# Covering a strand and its neighboring loops on a phage-type head decoration protein

The target is a head decoration protein from Hyphomicrobiales. The binder, a nanobody, covers one exposed face of it: a β strand, the loops beside it and a little of the flexible start of the chain. All structures and binding effects described here come from computation, not from experiments.

Target: MTAADTPTAAIARLEGALARRGETVTIRRYTAATGTPRPKTDVAGIKAHVRAVRADELVGSITQNDSKVIMSPTGISALLPLRKGDKVLVADAEKNVEFASHIRVQDVLVRIELTVTG

Starting binder: DVQLVESGGGLVQPGGSLRLSCAASGRTLSDYTVGWFRQAPGKAREFVVAINKNGITIDAVSLEGRFTISRDNAKNTVYLQINSLRPEDTAVYYCASLDRPGDPLKLRPDSYAYWGQGTLVTVSS

Structure prediction before any mutation:
């Protein structure tokens, strides 16, 4: 990222990288505490970069066996801001979001980084 | 010598707002990543939000967007705006700066070299 990036340019650069090499994930939010099946909202088809957590990213109970999931805010606006209890499906496995970070340029959300377990 | 001084803490009611300040001497804060952390009694120091030299910010989603960092370069000061305060936000709030100018945003307290003394925020009815 450069000092002169606009939010639009930052999003476009991220989305270009994700389109080339990203995995497809689903973001899931359960909308009630109970149910059979529990009610939920899914946003599928989201390109994300998935990698192992690095040593300098360890906080709380997170380990290097856990993953980072990096995505653009585009296409998930219905679920923004992401919350505690939200899930990410990676290769059809439901992962728990332990930490999530919003990255902003000029106070505009341009990148979301999730730390997931499971 | 680098010194960071927080101010603006105090007693507020749930649902209220507060703005904390972090004034620096001994360096130009706008060249460095500055972060806000908090520590509730008996708890580990917790990441809140950070801003790098390019104005890019990172905030913890668990705080639900209630915490906003900003910077006034003319005053060499970084701010933390806290909205919709809850009793669980009661803590000593610290500002901190990385050792080297540049860019990465860091979440871990042990990545930060310089720390202020802290300012107490108490949220109670």
């Amino acid at each position: 990222m450069t000092a002169a990036d606009t939010p639009t340019a930052a999003i476009a650069r991220l989305e270009g990288a994700l389109a080339r090499r990203g995995e497809t994930v689903t973001i899931r939010r359960y909308t009630a505490a109970t149910g059979t099946p529990r009610p939920k909202t899914d946003v599928a088809g989201i390109k994300a970069h998935v990698r192992a957590v690095r040593a300098d990213e360890l906080v709380g109970s997170i380990t290097q066996n856990d993953s980072k999931v990096i995505m653009s805010p585009t296409g998930i606006s219905a679920l923004l801001p992401l919350r505690k209890g939200d899930k990410v499906l990676v290769a059809d496995a439901e992962k728990n979001v332990e930490f999530a970070s919003h990255i902003r340029v000029q106070d505009v959300l341009v990148r979301i980084e999730l730390t997931v377990t499971g | 010598d680098v010194q960071l001084v927080e101010s603006g803490g105090g007693l507020v009611q749930p649902g209220g707002s507060l703005r904390l300040s972090c004034a620096a001497s001994g360096r130009t804060l706008s060249d460095y990543t500055v972060g806000w952390f908090r520590q509730a009694p008996g708890k580990a120091r917790e990441f809140v939000v950070a801003i790098n030299k390019n104005g890019i910010t990172i905030d913890a989603v668990s705080l639900e967007g209630r915490f906003t960092i900003s910077r006034d370069n003319a005053k060499n000061t970084v701010y933390l705006q806290i909205n919709s305060l809850r009793p669980e936000d009661t803590a000593v709030y610290y500002c901190a700066s990385l050792d080297r100018p540049g860019d990465p945003l860091k979440l871990r307290p042990d990545s930060y070299a310089y720390w202020g003394q802290g300012t107490l925020v108490t949220v109670s009815s």

Residues are numbered sequentially along each chain, so the nanobody numbers follow no antibody scheme.

The heart of the target surface is the strand from F99 to V105. In the starting model, the binder's CDR2 and the framework just after it lie along this strand. The backbones of T57, D59 and V61 hydrogen-bond to the backbones of the target's R104, H102 and A100. I58 sits against S101 and I103, and D59 also forms a salt bridge with R104. From the other side, K106 in CDR3 pairs its positive charge with the target's D56. This design is the first template.

## The CDR2 turn and the CDR3 arm

What happens when one positive side chain replaces another in CDR2, with K53R? Computed binding stays about level, and the template is kept. Neither K53 nor R53 has a steady contact with the target. The likely reason is simply that the charge is preserved at a position the target hardly feels.

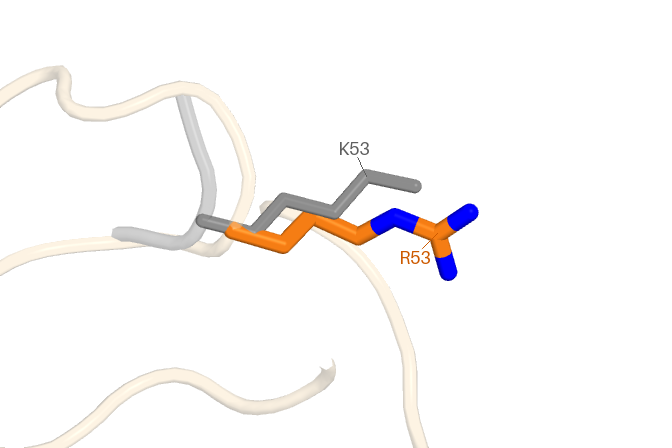
Close-up of K53R, with the old side chain in gray and the new one in orange; no target residue is close enough to be drawn in blue. Here and below, any dashes link polar atoms that lie close in one sampled model; the text goes by what most predictions agree on, which may be fewer bonds.

Can a greasy side chain stand in for a charged one in CDR3, with R108I? Computed binding goes down sharply, so the template stands. R108 lightly contacts the target's D56, L58 and V59, while the model finds no trustworthy placement for the I108 variant. One plausible cause is the loss of a polar, charged group beside the acidic D56.

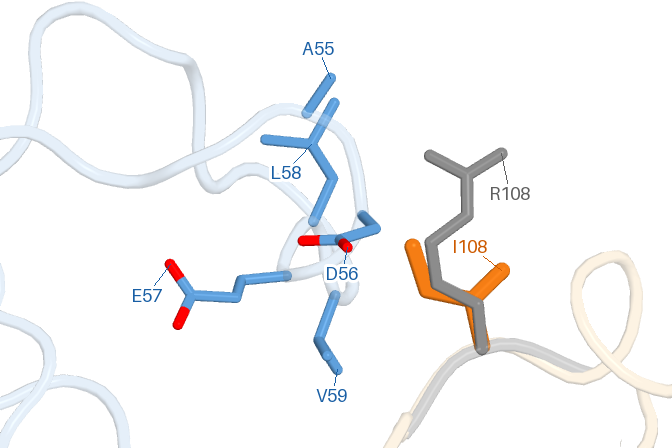
Close-up of R108I, with the target's A55, D56, E57, L58 and V59.

Does T57, in the middle of CDR2, accept a longer, acidic side chain in T57E? Computed binding drops steeply, and the template is unchanged. T57 holds the target's R104 through a backbone-to-backbone hydrogen bond, and the variant has no reliable pose in which to look for it. Since that bond doesn't use the side chain, the contacts alone don't explain the fall.

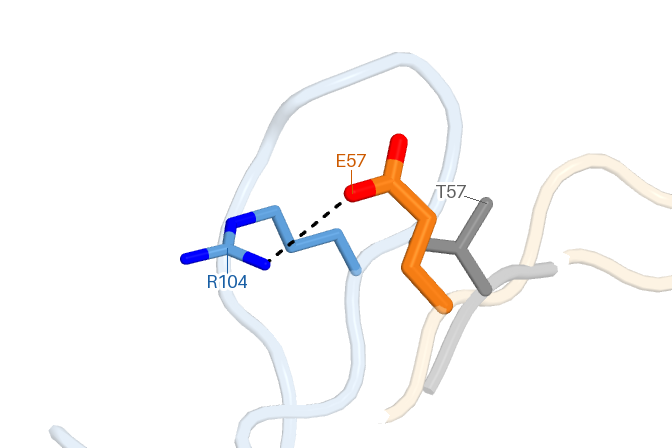
Close-up of T57E, with the target's R104.

If charge matters at position 108, is R108K a safe swap? Computed binding goes down, less severely than with I108, and the template remains in place. R108's light contacts with D56, L58 and V59 give way to an uncertain pose. K108 is still positive, so charge by itself doesn't seem to be enough here.

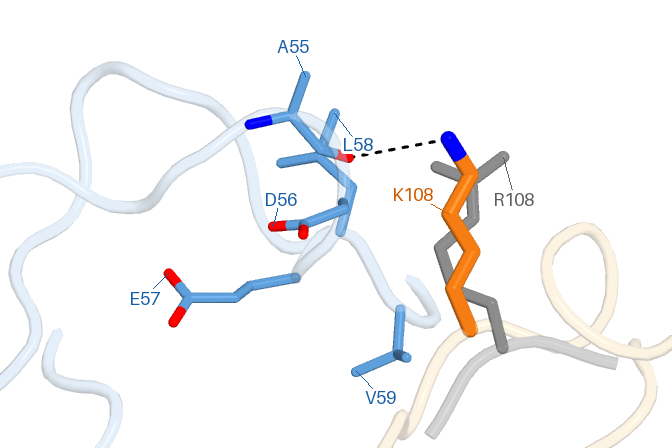
Close-up of R108K, with the target's A55, D56, E57, L58 and V59.

What do two CDR3 swaps do together, D99L and L107P? Computed binding falls a long way, and neither swap is carried forward. D99 has no steady contact with the target, whereas L107 lightly meets V59 and S101. The variant's pose can't be trusted, and because the swaps arrive as a pair, the loss can't be assigned to either one.

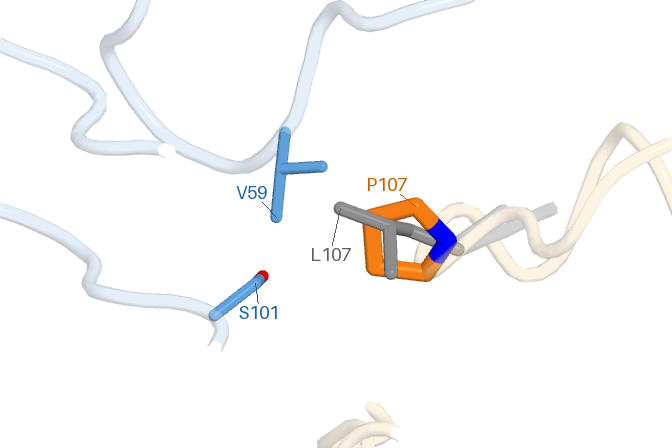
Close-up of L107P, with the target's V59 and S101.

## I56 and the middle of CDR3

Is any greasy side chain of the right size good enough at position 56 of CDR2, as in I56L? Computed binding goes down sharply, and the template stays. I56 grazes the target's I103, R104 and V105, but L56 leaves the model without a dependable pose. The two side chains are equally greasy and equal in size, so the difference probably lies in their shape.

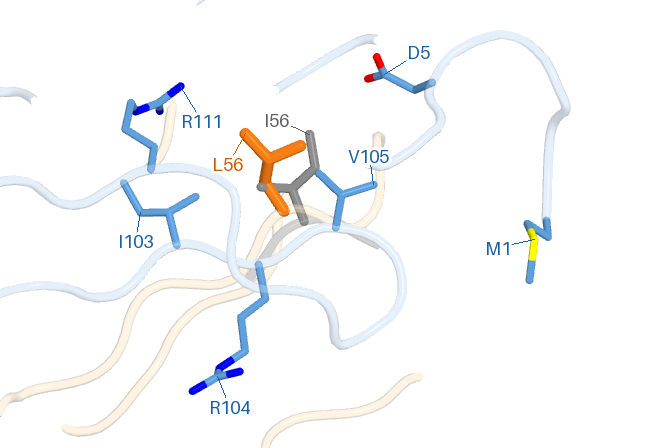
Close-up of I56L, with the target's M1, D5, I103, R104, V105 and R111.

How does CDR3 respond to D103P and R108S made together? Computed binding goes up, and this variant becomes the new template, carrying P103 and S108. Position 103 has no steady target contact before or after. S108 keeps the light contacts with D56, L58 and V59 that R108 had, and V61 now also rests against the target's P81. A small polar side chain may suit position 108, but the pair doesn't show which swap helps.

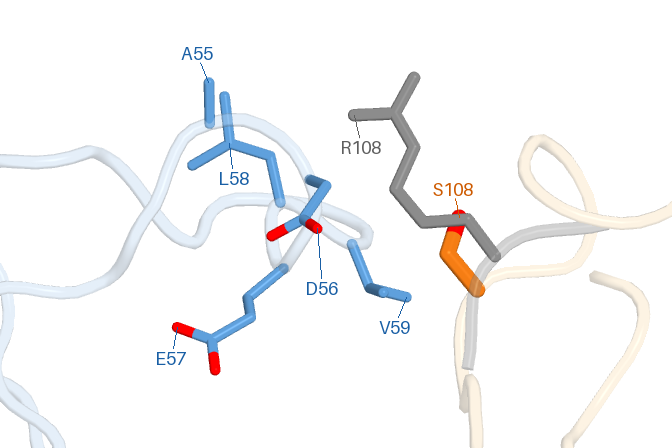
Close-up of R108S, with the target's A55, D56, E57, L58 and V59.

Would a longer, more flexible greasy side chain work at position 56, with I56M? Computed binding falls far below the template, which is retained. In this template I56 sits against M1, at the start of the target chain. M56 yields no settled pose, which again suggests that greasiness alone doesn't satisfy this spot.

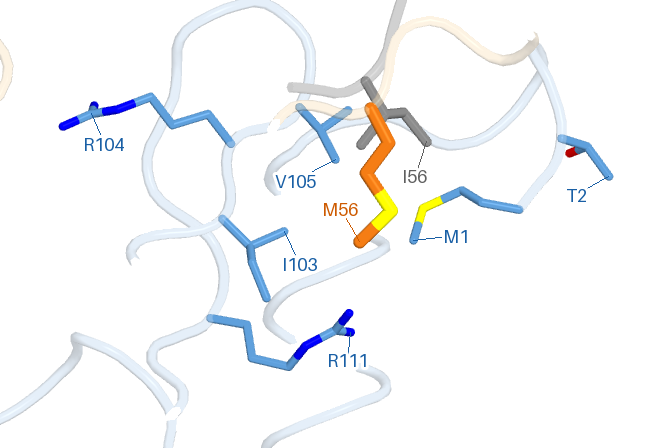
Close-up of I56M, with the target's M1, T2, I103, R104, V105 and R111.

Does K53R behave differently now that CDR3 has changed? Computed binding is again about even, so the template doesn't move. Neither side chain makes steady contact with the target, and the positive charge is the same, which fits the flat result.

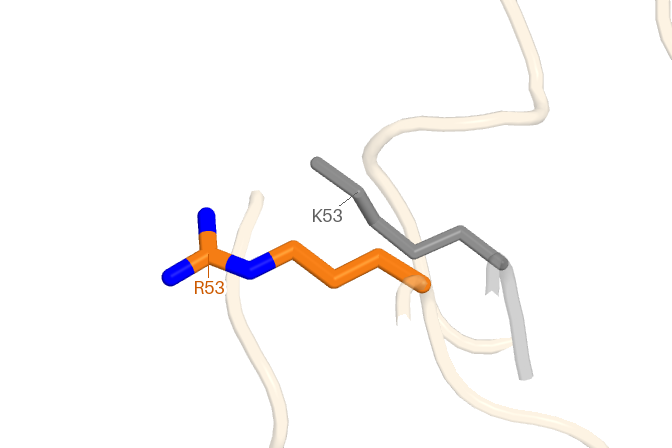
Close-up of K53R in the newer template; no target residue is close enough to be drawn.

## Where CDR3 meets F99

What if L107 in CDR3 keeps its size and greasiness but changes shape, through L107I? Computed binding goes up by a large step, and I107 joins the template. L107 nestles against the target's F99; I107 does so too and adds V59. The likely benefit is a better fit between greasy surfaces.

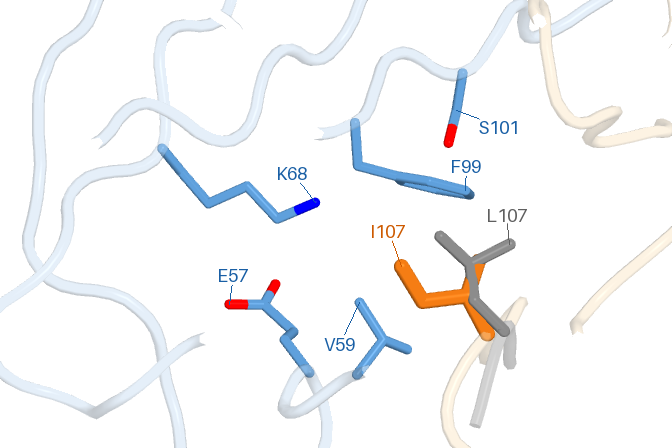
Close-up of L107I, with the target's E57, V59, K68, F99 and S101.

Does an acidic residue near the end of CDR3 matter if it has no partner, as in D110G? Computed binding goes up again, and G110 is carried forward in the new template. Neither D110 nor G110 has a steady contact with the target, so the contacts don't explain the gain.

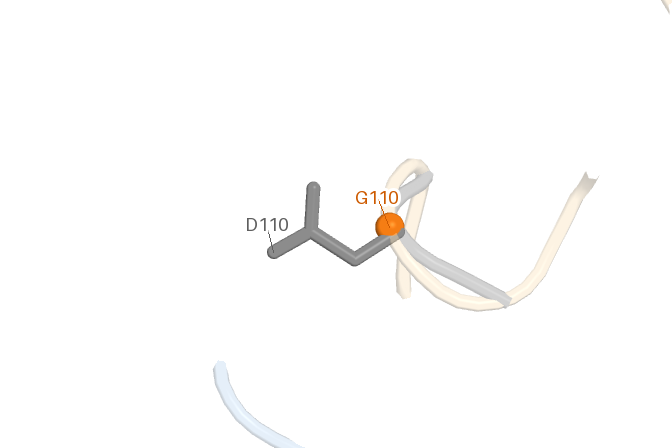
Close-up of D110G; no target residue is close enough to be drawn.

## CDR2 along the strand

How much does the side chain at position 56 contribute, if I56G removes it? Computed binding drops heavily, and the template holds. I56 rests on the target's V105, whereas G56 only skims H102 and R104, and the whole pose shifts. The T57 backbone bond moves from R104 to H102, I58 trades I103 for F99, D59 loses its backbone bond to H102, and V61 picks up E98. The missing greasy side chain probably leaves CDR2 less firmly placed on the strand.

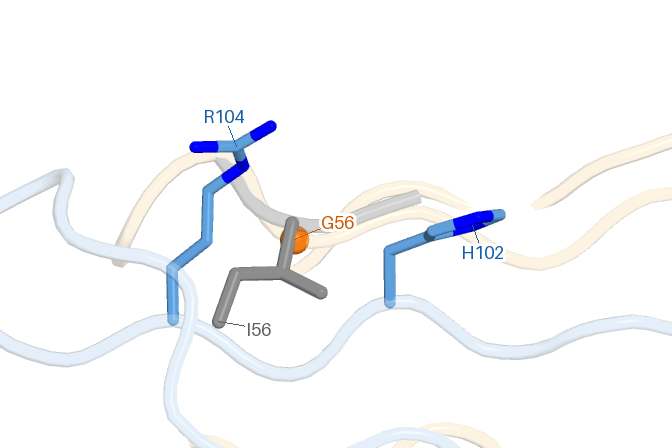
Close-up of I56G, with the earlier binder laid onto the new pose and the target's H102 and R104 drawn.

Is a shorter acid easier to accommodate at position 57 than E57 was, in T57D? Computed binding again falls sharply, and the template is kept. The T57 backbone bond to R104 belongs to the template, while the variant's own pose is unreliable. As before, a bond made by the backbone doesn't reveal why the side chain matters.

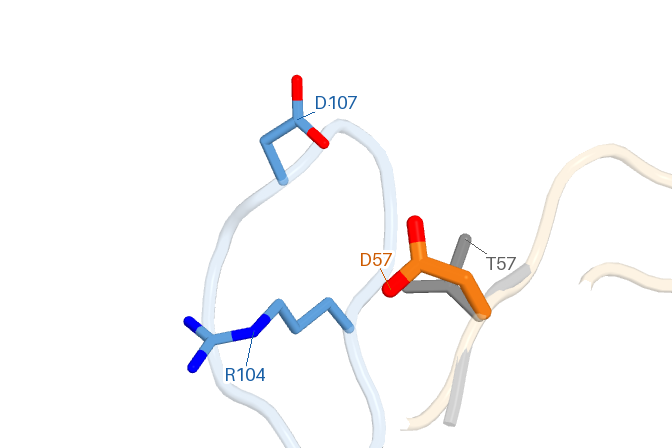
Close-up of T57D, with the variant laid onto the earlier design's pose and the target's R104 and D107 drawn.

Does taking away the negative charge rescue the position, with T57N? Computed binding still goes down by a wide margin, and T57 stays in the template. N57 is neutral, yet it too leaves no convincing pose to set against the template's backbone bond to R104. Added negative charge therefore can't be the whole explanation at this position.

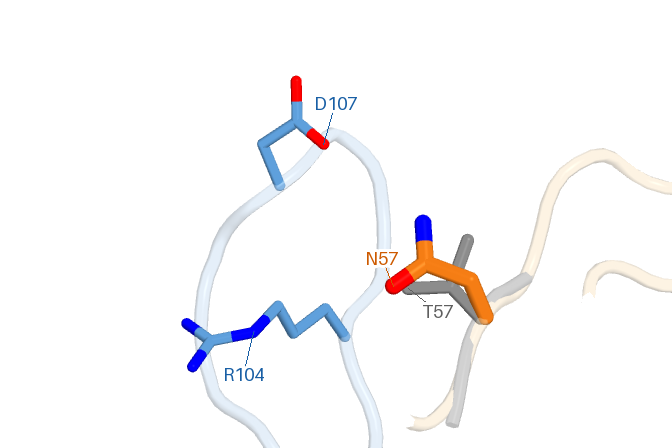
Close-up of T57N, with the variant laid onto the earlier design's pose and the target's R104 and D107 drawn.

## CDR2 and CDR3 together

Can both loops take a conservative swap at once, I58L in CDR2 and S108T in CDR3? Computed binding plunges, and the template is unchanged. I58 sits against the target's S101 and I103. S108 rests on E57, and its side chain hydrogen-bonds to the backbone of L58. The variant has no confident placement, and with two swaps made together, either or both could be responsible.

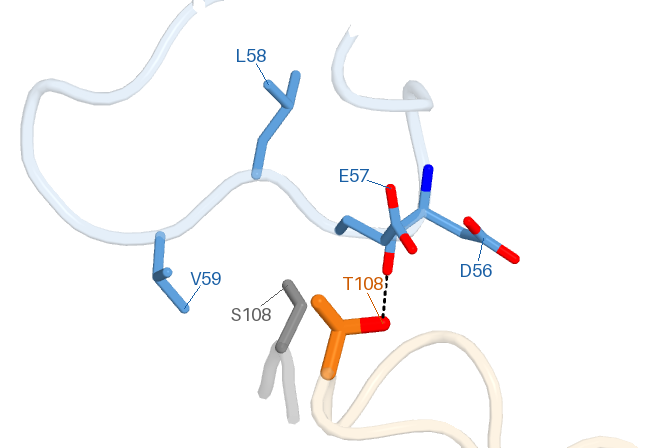
Close-up of S108T, with the target's D56, E57, L58 and V59.

## The best design and what this surface wants

The best design is the template carrying D103P, R108S, L107I and D110G. Its computed binding is far better than the starting binder's, and its modelled interface is confident.

Final binder: DVQLVESGGGLVQPGGSLRLSCAASGRTLSDYTVGWFRQAPGKAREFVVAINKNGITIDAVSLEGRFTISRDNAKNTVYLQINSLRPEDTAVYYCASLDRPGPPLKISPGSYAYWGQGTLVTVSS

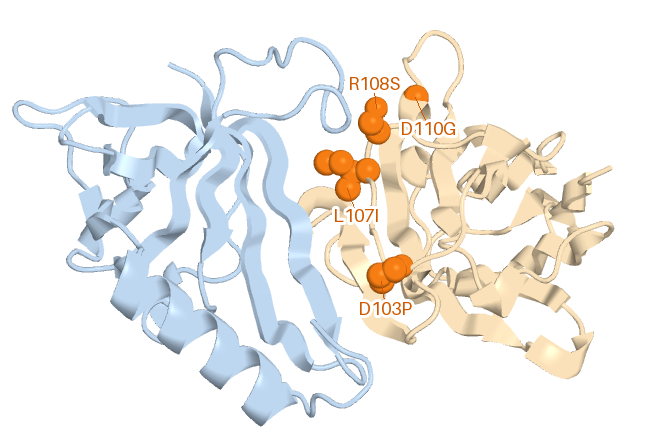
The whole final complex, with the target in pale blue, the binder in pale orange and the side chains that differ from the start as orange spheres.

Along the strand, the predictions favor keeping I56 and T57. Position 56 wants a greasy side chain of isoleucine's shape, since L, M and G all fall sharply. T57 loses just as badly to E, D and N, for reasons the contacts leave open. I58 fills a greasy spot by S101 and I103, though its one swap came paired with another. D59 and V61 were never varied, but their modelled contacts argue for an acid facing R104 and a small greasy side chain near P81 and A100.

In CDR3, the predictions favor I107 against F99 and a positive K106 facing D56, the latter judged from its contacts alone. Position 108 seems to suit a small polar serine, with some doubt because it arrived alongside D103P; I and K each do worse than the original R. Glycine is favored over aspartate at 110, and K53 can be K or R. What to avoid is treating similar side chains as interchangeable where the binder touches the target: here, even a change from I to L can undo the predicted fit.